Biochemist: The target is a DUF3630 family protein from Carboxylicivirga, and the binder is an antibody Fv, numbered sequentially along each chain.

Target sequence: MDLNIIFATMNKTSGDISELIKAHIQALDPYAEVIILFPQGTGLHEEIQVYVFTNEKVDFSLEQQYMDARYKVEIQSGQSLSLYTYSKEEWHQQFSETPIYQRVHCEGVCL

Starting antibody: VH: QVQLQESGPGLVKPSETLSLTCTVSGFSIDYGAWHWVRQAPGKGLEWLGVIDDKRNTNYNTPFTSRLTISVDTSKNQFSLKLSSVTAADTAVYYCARPSLTYLDHWGQGTLVTVSS VL: EIVLTQSPDFQSVTPKEKVTITCRASQSTLAPVHWYQQKPDQSPKLLIKHTSTLESGIPSRFSGSGSGTDFTLTINSLEAEDAATYYCQQVYNKLWTFGQGTKLEIK

Where does the antibody sit?

Structural biologist: Over the target loop containing Asp29, Pro30 and Tyr31, reaching out to Glu33, Glu56 and helical residues including His24, Leu62, Gln65 and Lys88. All structures and effects on binding here are computed, not measured.

Biochemist: How well does it bind after light-chain His50→Leu?

Structural biologist: Better, by prediction, so this becomes the parent sequence. In CDR-L2, histidine lies against target Gln65 and hydrogen-bonds to it, while leucine keeps only the packing. Perhaps that bond does little to repay the cost of stripping water from histidine.

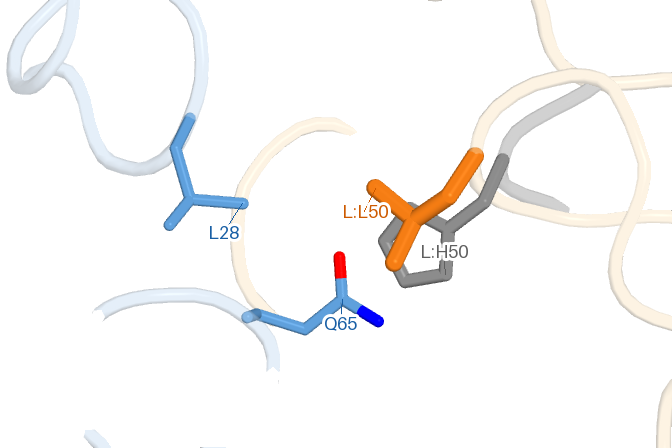
Light-chain His50→Leu near target Leu28 and Gln65, with the old side chain gray, the new one orange and target residues blue. Only one of the repeated predictions is pictured each time, with dashes for its possible hydrogen bonds; the text follows the consensus of the predictions, so the two can differ.

Biochemist: How would binding shift with heavy-chain Thr101→Phe?

Structural biologist: It is predicted to weaken sharply. This CDR-H3 threonine rests on target Pro30, whereas the phenylalanine variant cannot be placed reliably. The ring may be too large for the space.

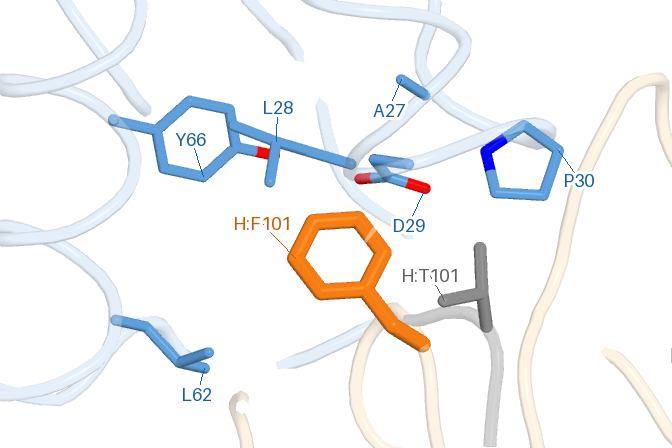
Heavy-chain Thr101→Phe near target Pro30, Leu62 and Tyr66.

Biochemist: Which binds more strongly, heavy-chain Asp53→Arg or the parent sequence?

Structural biologist: The parent sequence, by a wide predicted margin. In CDR-H2, aspartate forms a salt bridge with target Lys88. Arginine pairs with target Glu89 instead, while heavy-chain Tyr31 loses that glutamate and heavy-chain Asp52 loses target Tyr31. The new bridge apparently cannot make up for the disruption.

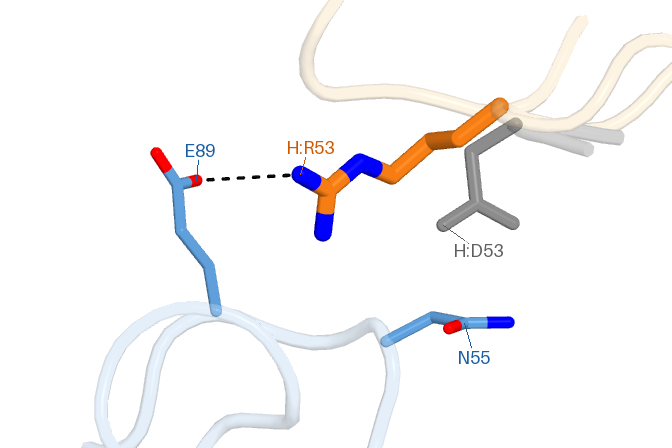
Heavy-chain Asp53→Arg near target Asn55 and Glu89, with the old binder laid onto the new pose.

Biochemist: Does the heavy-chain Pro98→Asn variant lose affinity?

Structural biologist: No, it gains predicted affinity, and the swap joins light-chain Leu50 in the parent sequence. In CDR-H3, proline only grazes target Glu56, while asparagine settles against target Tyr31. That contact may explain the gain, as may a freer loop backbone.

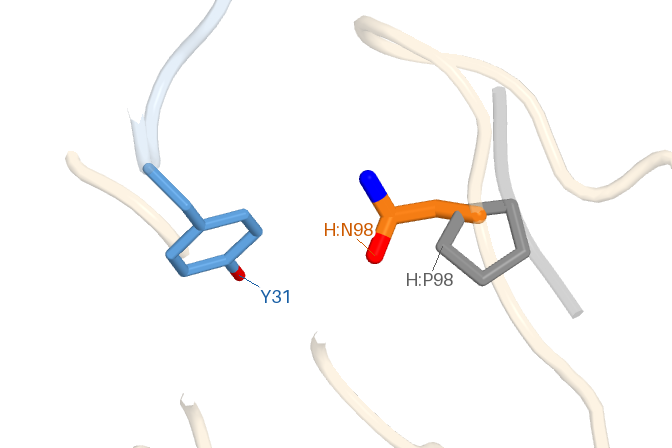
Heavy-chain Pro98→Asn beside target Tyr31.

Biochemist: Would heavy-chain Thr101→Ser count as affinity maturation?

Structural biologist: No, modelled affinity stays flat, so threonine remains. Serine still touches target Pro30, where light-chain Val91 replaces light-chain Lys94 as a contact. Heavy-chain Tyr31 and Leu100 lose target Lys88 and Leu28, respectively. Despite this reshuffling, threonine's methyl group seems dispensable.

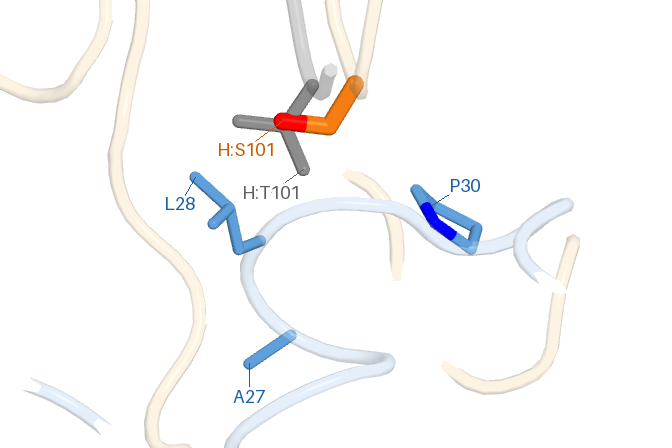
Heavy-chain Thr101→Ser near target Ala27, Leu28 and Pro30.

Biochemist: Is binding up, down or flat after heavy-chain Arg97→His?

Structural biologist: Flat in the prediction, and arginine stays. Its hydrogen bond from CDR-H3 to the backbone of target Asn55 disappears, histidine finds no lasting partner, and light-chain Leu50 leaves target Gln65. That hydrogen bond therefore looks inessential.

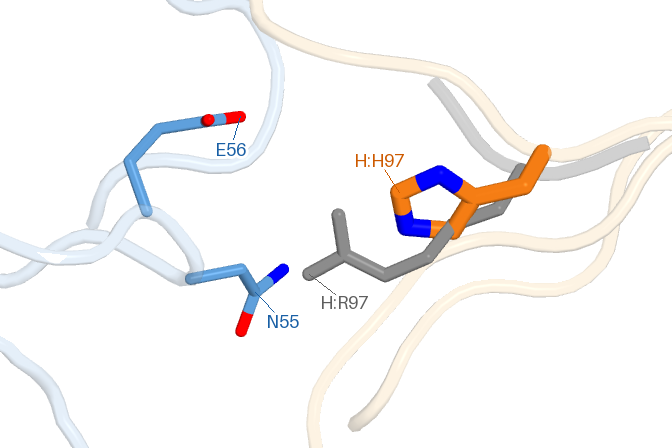
Heavy-chain Arg97→His near target Asn55 and Glu56.

Biochemist: How well does the antibody bind with heavy-chain Asp52→Asn?

Structural biologist: Far less well, the prediction says. Both side chains lie against target Tyr31 from CDR-H2, but the antibody shifts and light-chain Lys94 loses target Pro30. Since the two residues are similar in size, aspartate's charge or hydrogen-bonding pattern may help set the orientation.

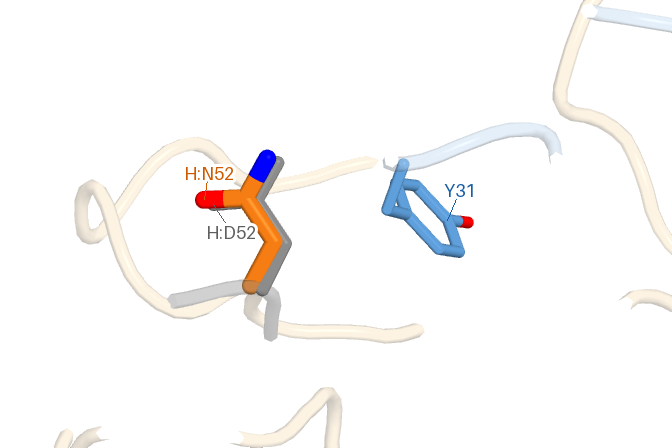
Heavy-chain Asp52→Asn beside target Tyr31.

Biochemist: Would heavy-chain Asn58→His shift binding?

Structural biologist: No real shift is expected, and the swap is not kept. Neither residue makes a persistent target contact from this CDR-H2 position.

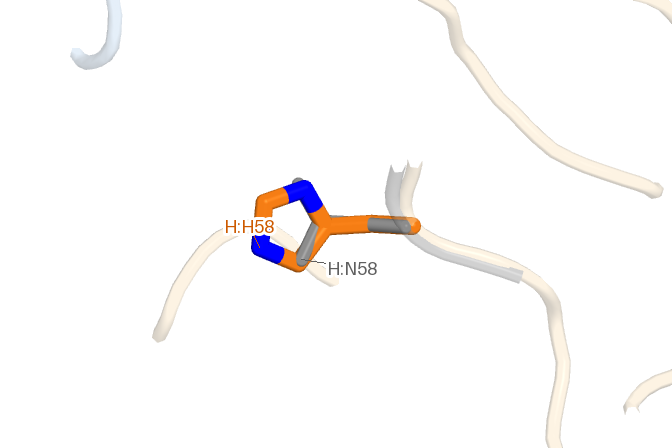
Heavy-chain Asn58→His, with no target residue close enough to draw.

Biochemist: How does heavy-chain Arg97→Ser rank against the parent sequence?

Structural biologist: The parent sequence is predicted to bind far more strongly. Arginine reaches the target Asn55 backbone, while the serine variant has no dependable placement. Histidine is tolerated without that bond, so serine may instead fail to support the loop's shape.

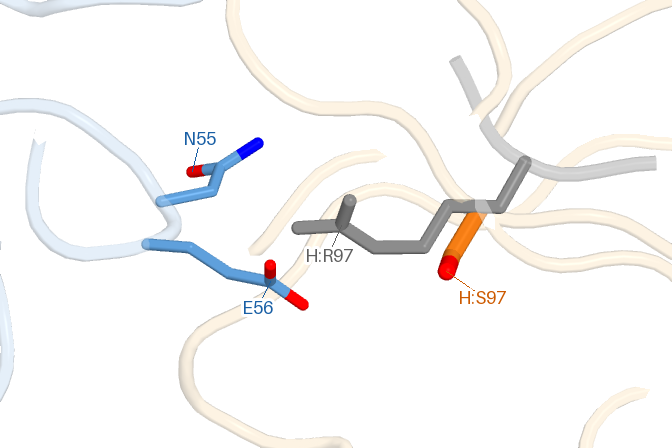
Heavy-chain Arg97→Ser near target Asn55 and Glu56.

Biochemist: Does heavy-chain Asp53→Ser cost affinity?

Structural biologist: Yes, computed affinity falls. The salt bridge to target Lys88 becomes a hydrogen bond, and light-chain contacts with target Ala23, Tyr31 and Gln65 disappear. Removing the charge hurts less than reversing it, which suggests a preference for an acid here.

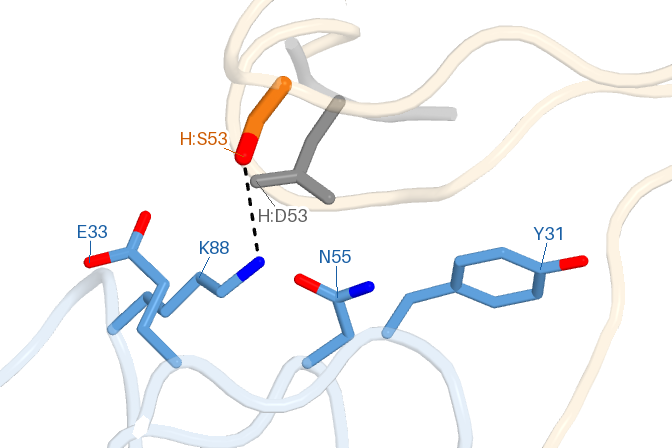
Heavy-chain Asp53→Ser near target Tyr31, Glu33, Asn55 and Lys88.

Biochemist: Is heavy-chain Leu100→Ile an affinity-maturing swap?

Structural biologist: No, it severely erodes predicted affinity. This CDR-H3 leucine nestles among target Leu28, Asp29 and Leu62, but isoleucine yields no trustworthy complex. The two are alike in size and both hydrophobic, so branching nearer the backbone may spoil the fit.

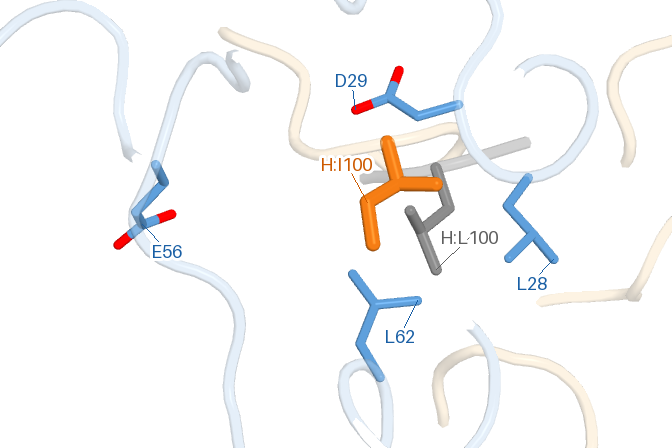
Heavy-chain Leu100→Ile near target Leu28, Asp29, Glu56 and Leu62.

Biochemist: And heavy-chain Leu100→Arg: up, down or flat?

Structural biologist: Predicted binding goes far down. Arginine still reaches target Asp29 and Leu62 but misses Leu28, and light-chain Lys94 loses target Tyr31. A long, charged side chain probably suits this partly hydrophobic patch poorly, even with acids nearby.

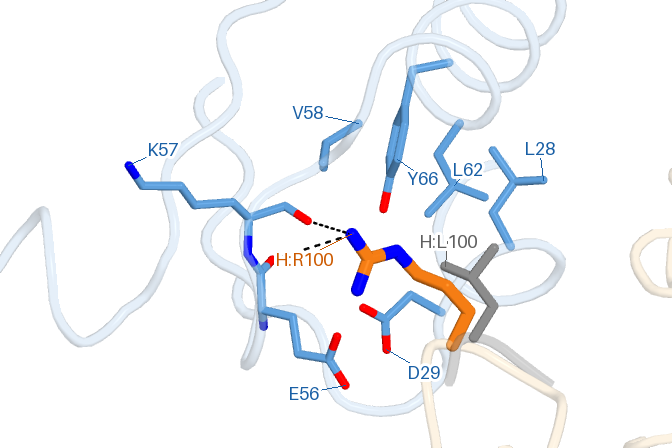
Heavy-chain Leu100→Arg near target Leu28, Asp29, Glu56 and Leu62.

Biochemist: How well does the heavy-chain Leu100→Phe variant bind?

Structural biologist: Less well, as modelled. The ring keeps target Asp29 and Leu62 and trades Leu28 for Thr54, Glu56 and Val58, while light-chain Leu50 gains target Leu62. However, heavy-chain Thr101 loses target Pro30, light-chain Lys94 and Trp96 lose their packing against target Tyr31, and heavy-chain Asp104 approaches the like-charged target Glu56. The extra bulk seems to win local contacts at its neighbours' expense.

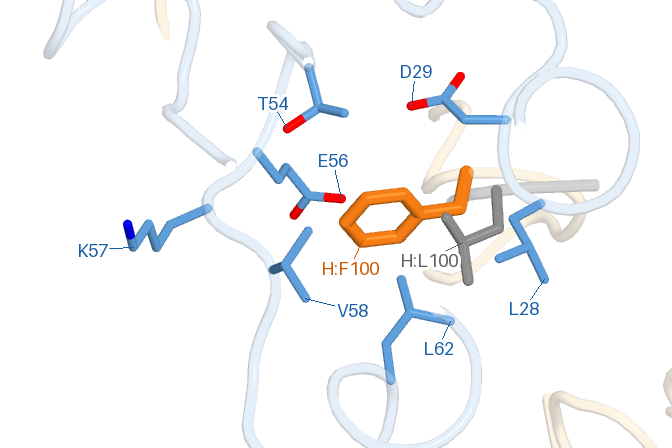
Heavy-chain Leu100→Phe near target Leu28, Asp29, Thr54, Glu56, Val58 and Leu62.

Biochemist: How would binding respond to heavy-chain Tyr31→Gly?

Structural biologist: It is expected to hold steady, and the parent sequence stands. This CDR-H1 tyrosine lies across target Lys88 and Glu89, whereas glycine merely brushes target Asn55. Heavy-chain Asp53 also loses its packing against target Lys88. The contacts do not explain why so little changes.

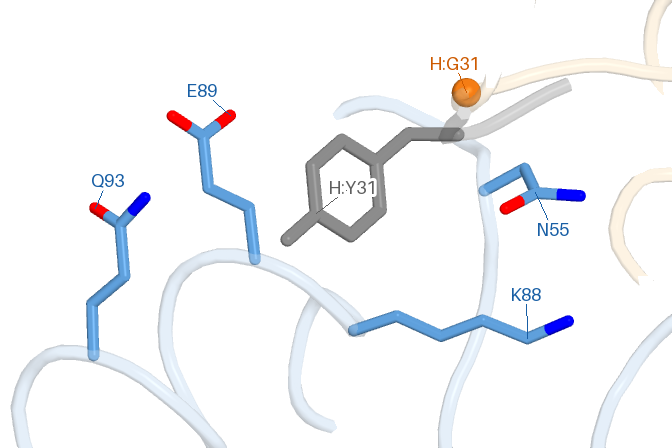
Heavy-chain Tyr31→Gly near target Asn55, Lys88, Glu89 and Gln93.

Biochemist: Which is stronger, heavy-chain Asp52→Glu or the parent sequence?

Structural biologist: The prediction favors the parent sequence. Glutamate keeps the target Tyr31 contact and adds a salt bridge to target Lys88, but light-chain Lys94 loses target Pro30. The penalty is smaller than with asparagine, suggesting that both charge and length matter.

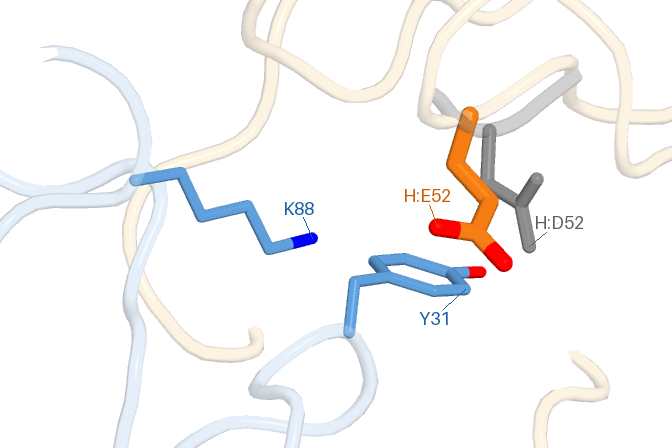
Heavy-chain Asp52→Glu near target Tyr31 and Lys88.

Biochemist: Does the heavy-chain Arg97→Tyr variant lose affinity?

Structural biologist: Yes, the predicted loss is large. Where arginine bonds to the target Asn55 backbone, tyrosine leaves the whole arrangement uncertain. Bulk alone seems insufficient, and the contacts do not reveal why histidine is tolerated when tyrosine is not.

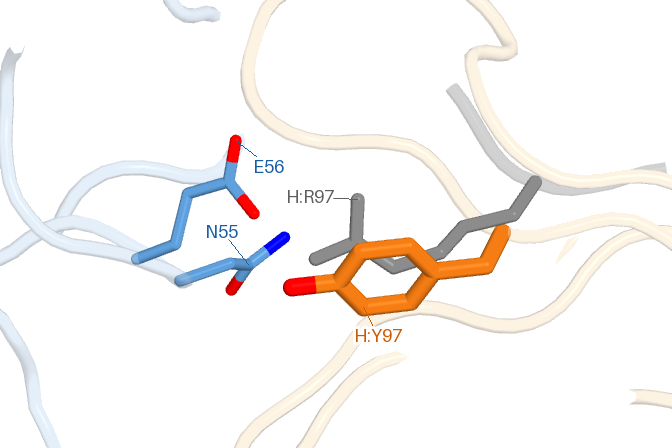
Heavy-chain Arg97→Tyr near target Asn55 and Glu56.

Biochemist: Which design comes out best overall?

Structural biologist: The one carrying light-chain His50→Leu + heavy-chain Pro98→Asn. It is predicted to bind far better than the starting antibody, with a confidently modelled interface.

Final antibody: VH: QVQLQESGPGLVKPSETLSLTCTVSGFSIDYGAWHWVRQAPGKGLEWLGVIDDKRNTNYNTPFTSRLTISVDTSKNQFSLKLSSVTAADTAVYYCARNSLTYLDHWGQGTLVTVSS VL: EIVLTQSPDFQSVTPKEKVTITCRASQSTLAPVHWYQQKPDQSPKLLIKLTSTLESGIPSRFSGSGSGTDFTLTINSLEAEDAATYYCQQVYNKLWTFGQGTKLEIK

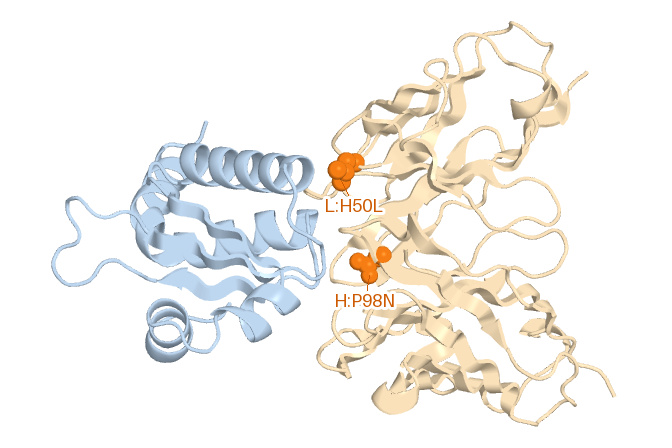
The whole final complex, with the target pale blue, the binder pale orange and side chains that differ from the start as orange spheres.

Biochemist: So what does this target want from a binder?

Structural biologist: The predictions favor a close fit around target Pro30 and Tyr31. Heavy-chain Ala33, Val50, Asp52 and Asn98 surround that tyrosine together with light-chain Lys94 and Trp96, though only positions 52 and 98 are probed by swaps.

On the heavy chain, they favor short acids at 52 and 53, the latter facing target Lys88, and asparagine over proline at 98. They also favor leucine at 100 against target Leu28 and Leu62, a small threonine or serine at 101, and arginine or histidine at 97. At light-chain 50, leucine is preferred to histidine beside target Gln65. Heavy-chain 31 and 58 each tolerate the one swap tried.

The changes to avoid, by these predictions, are removing either heavy-chain acid's charge, lengthening 52, reshaping or charging 100, putting a large ring at 101, and placing serine or tyrosine at 97. An added contact or salt bridge need not help if the surrounding fit suffers.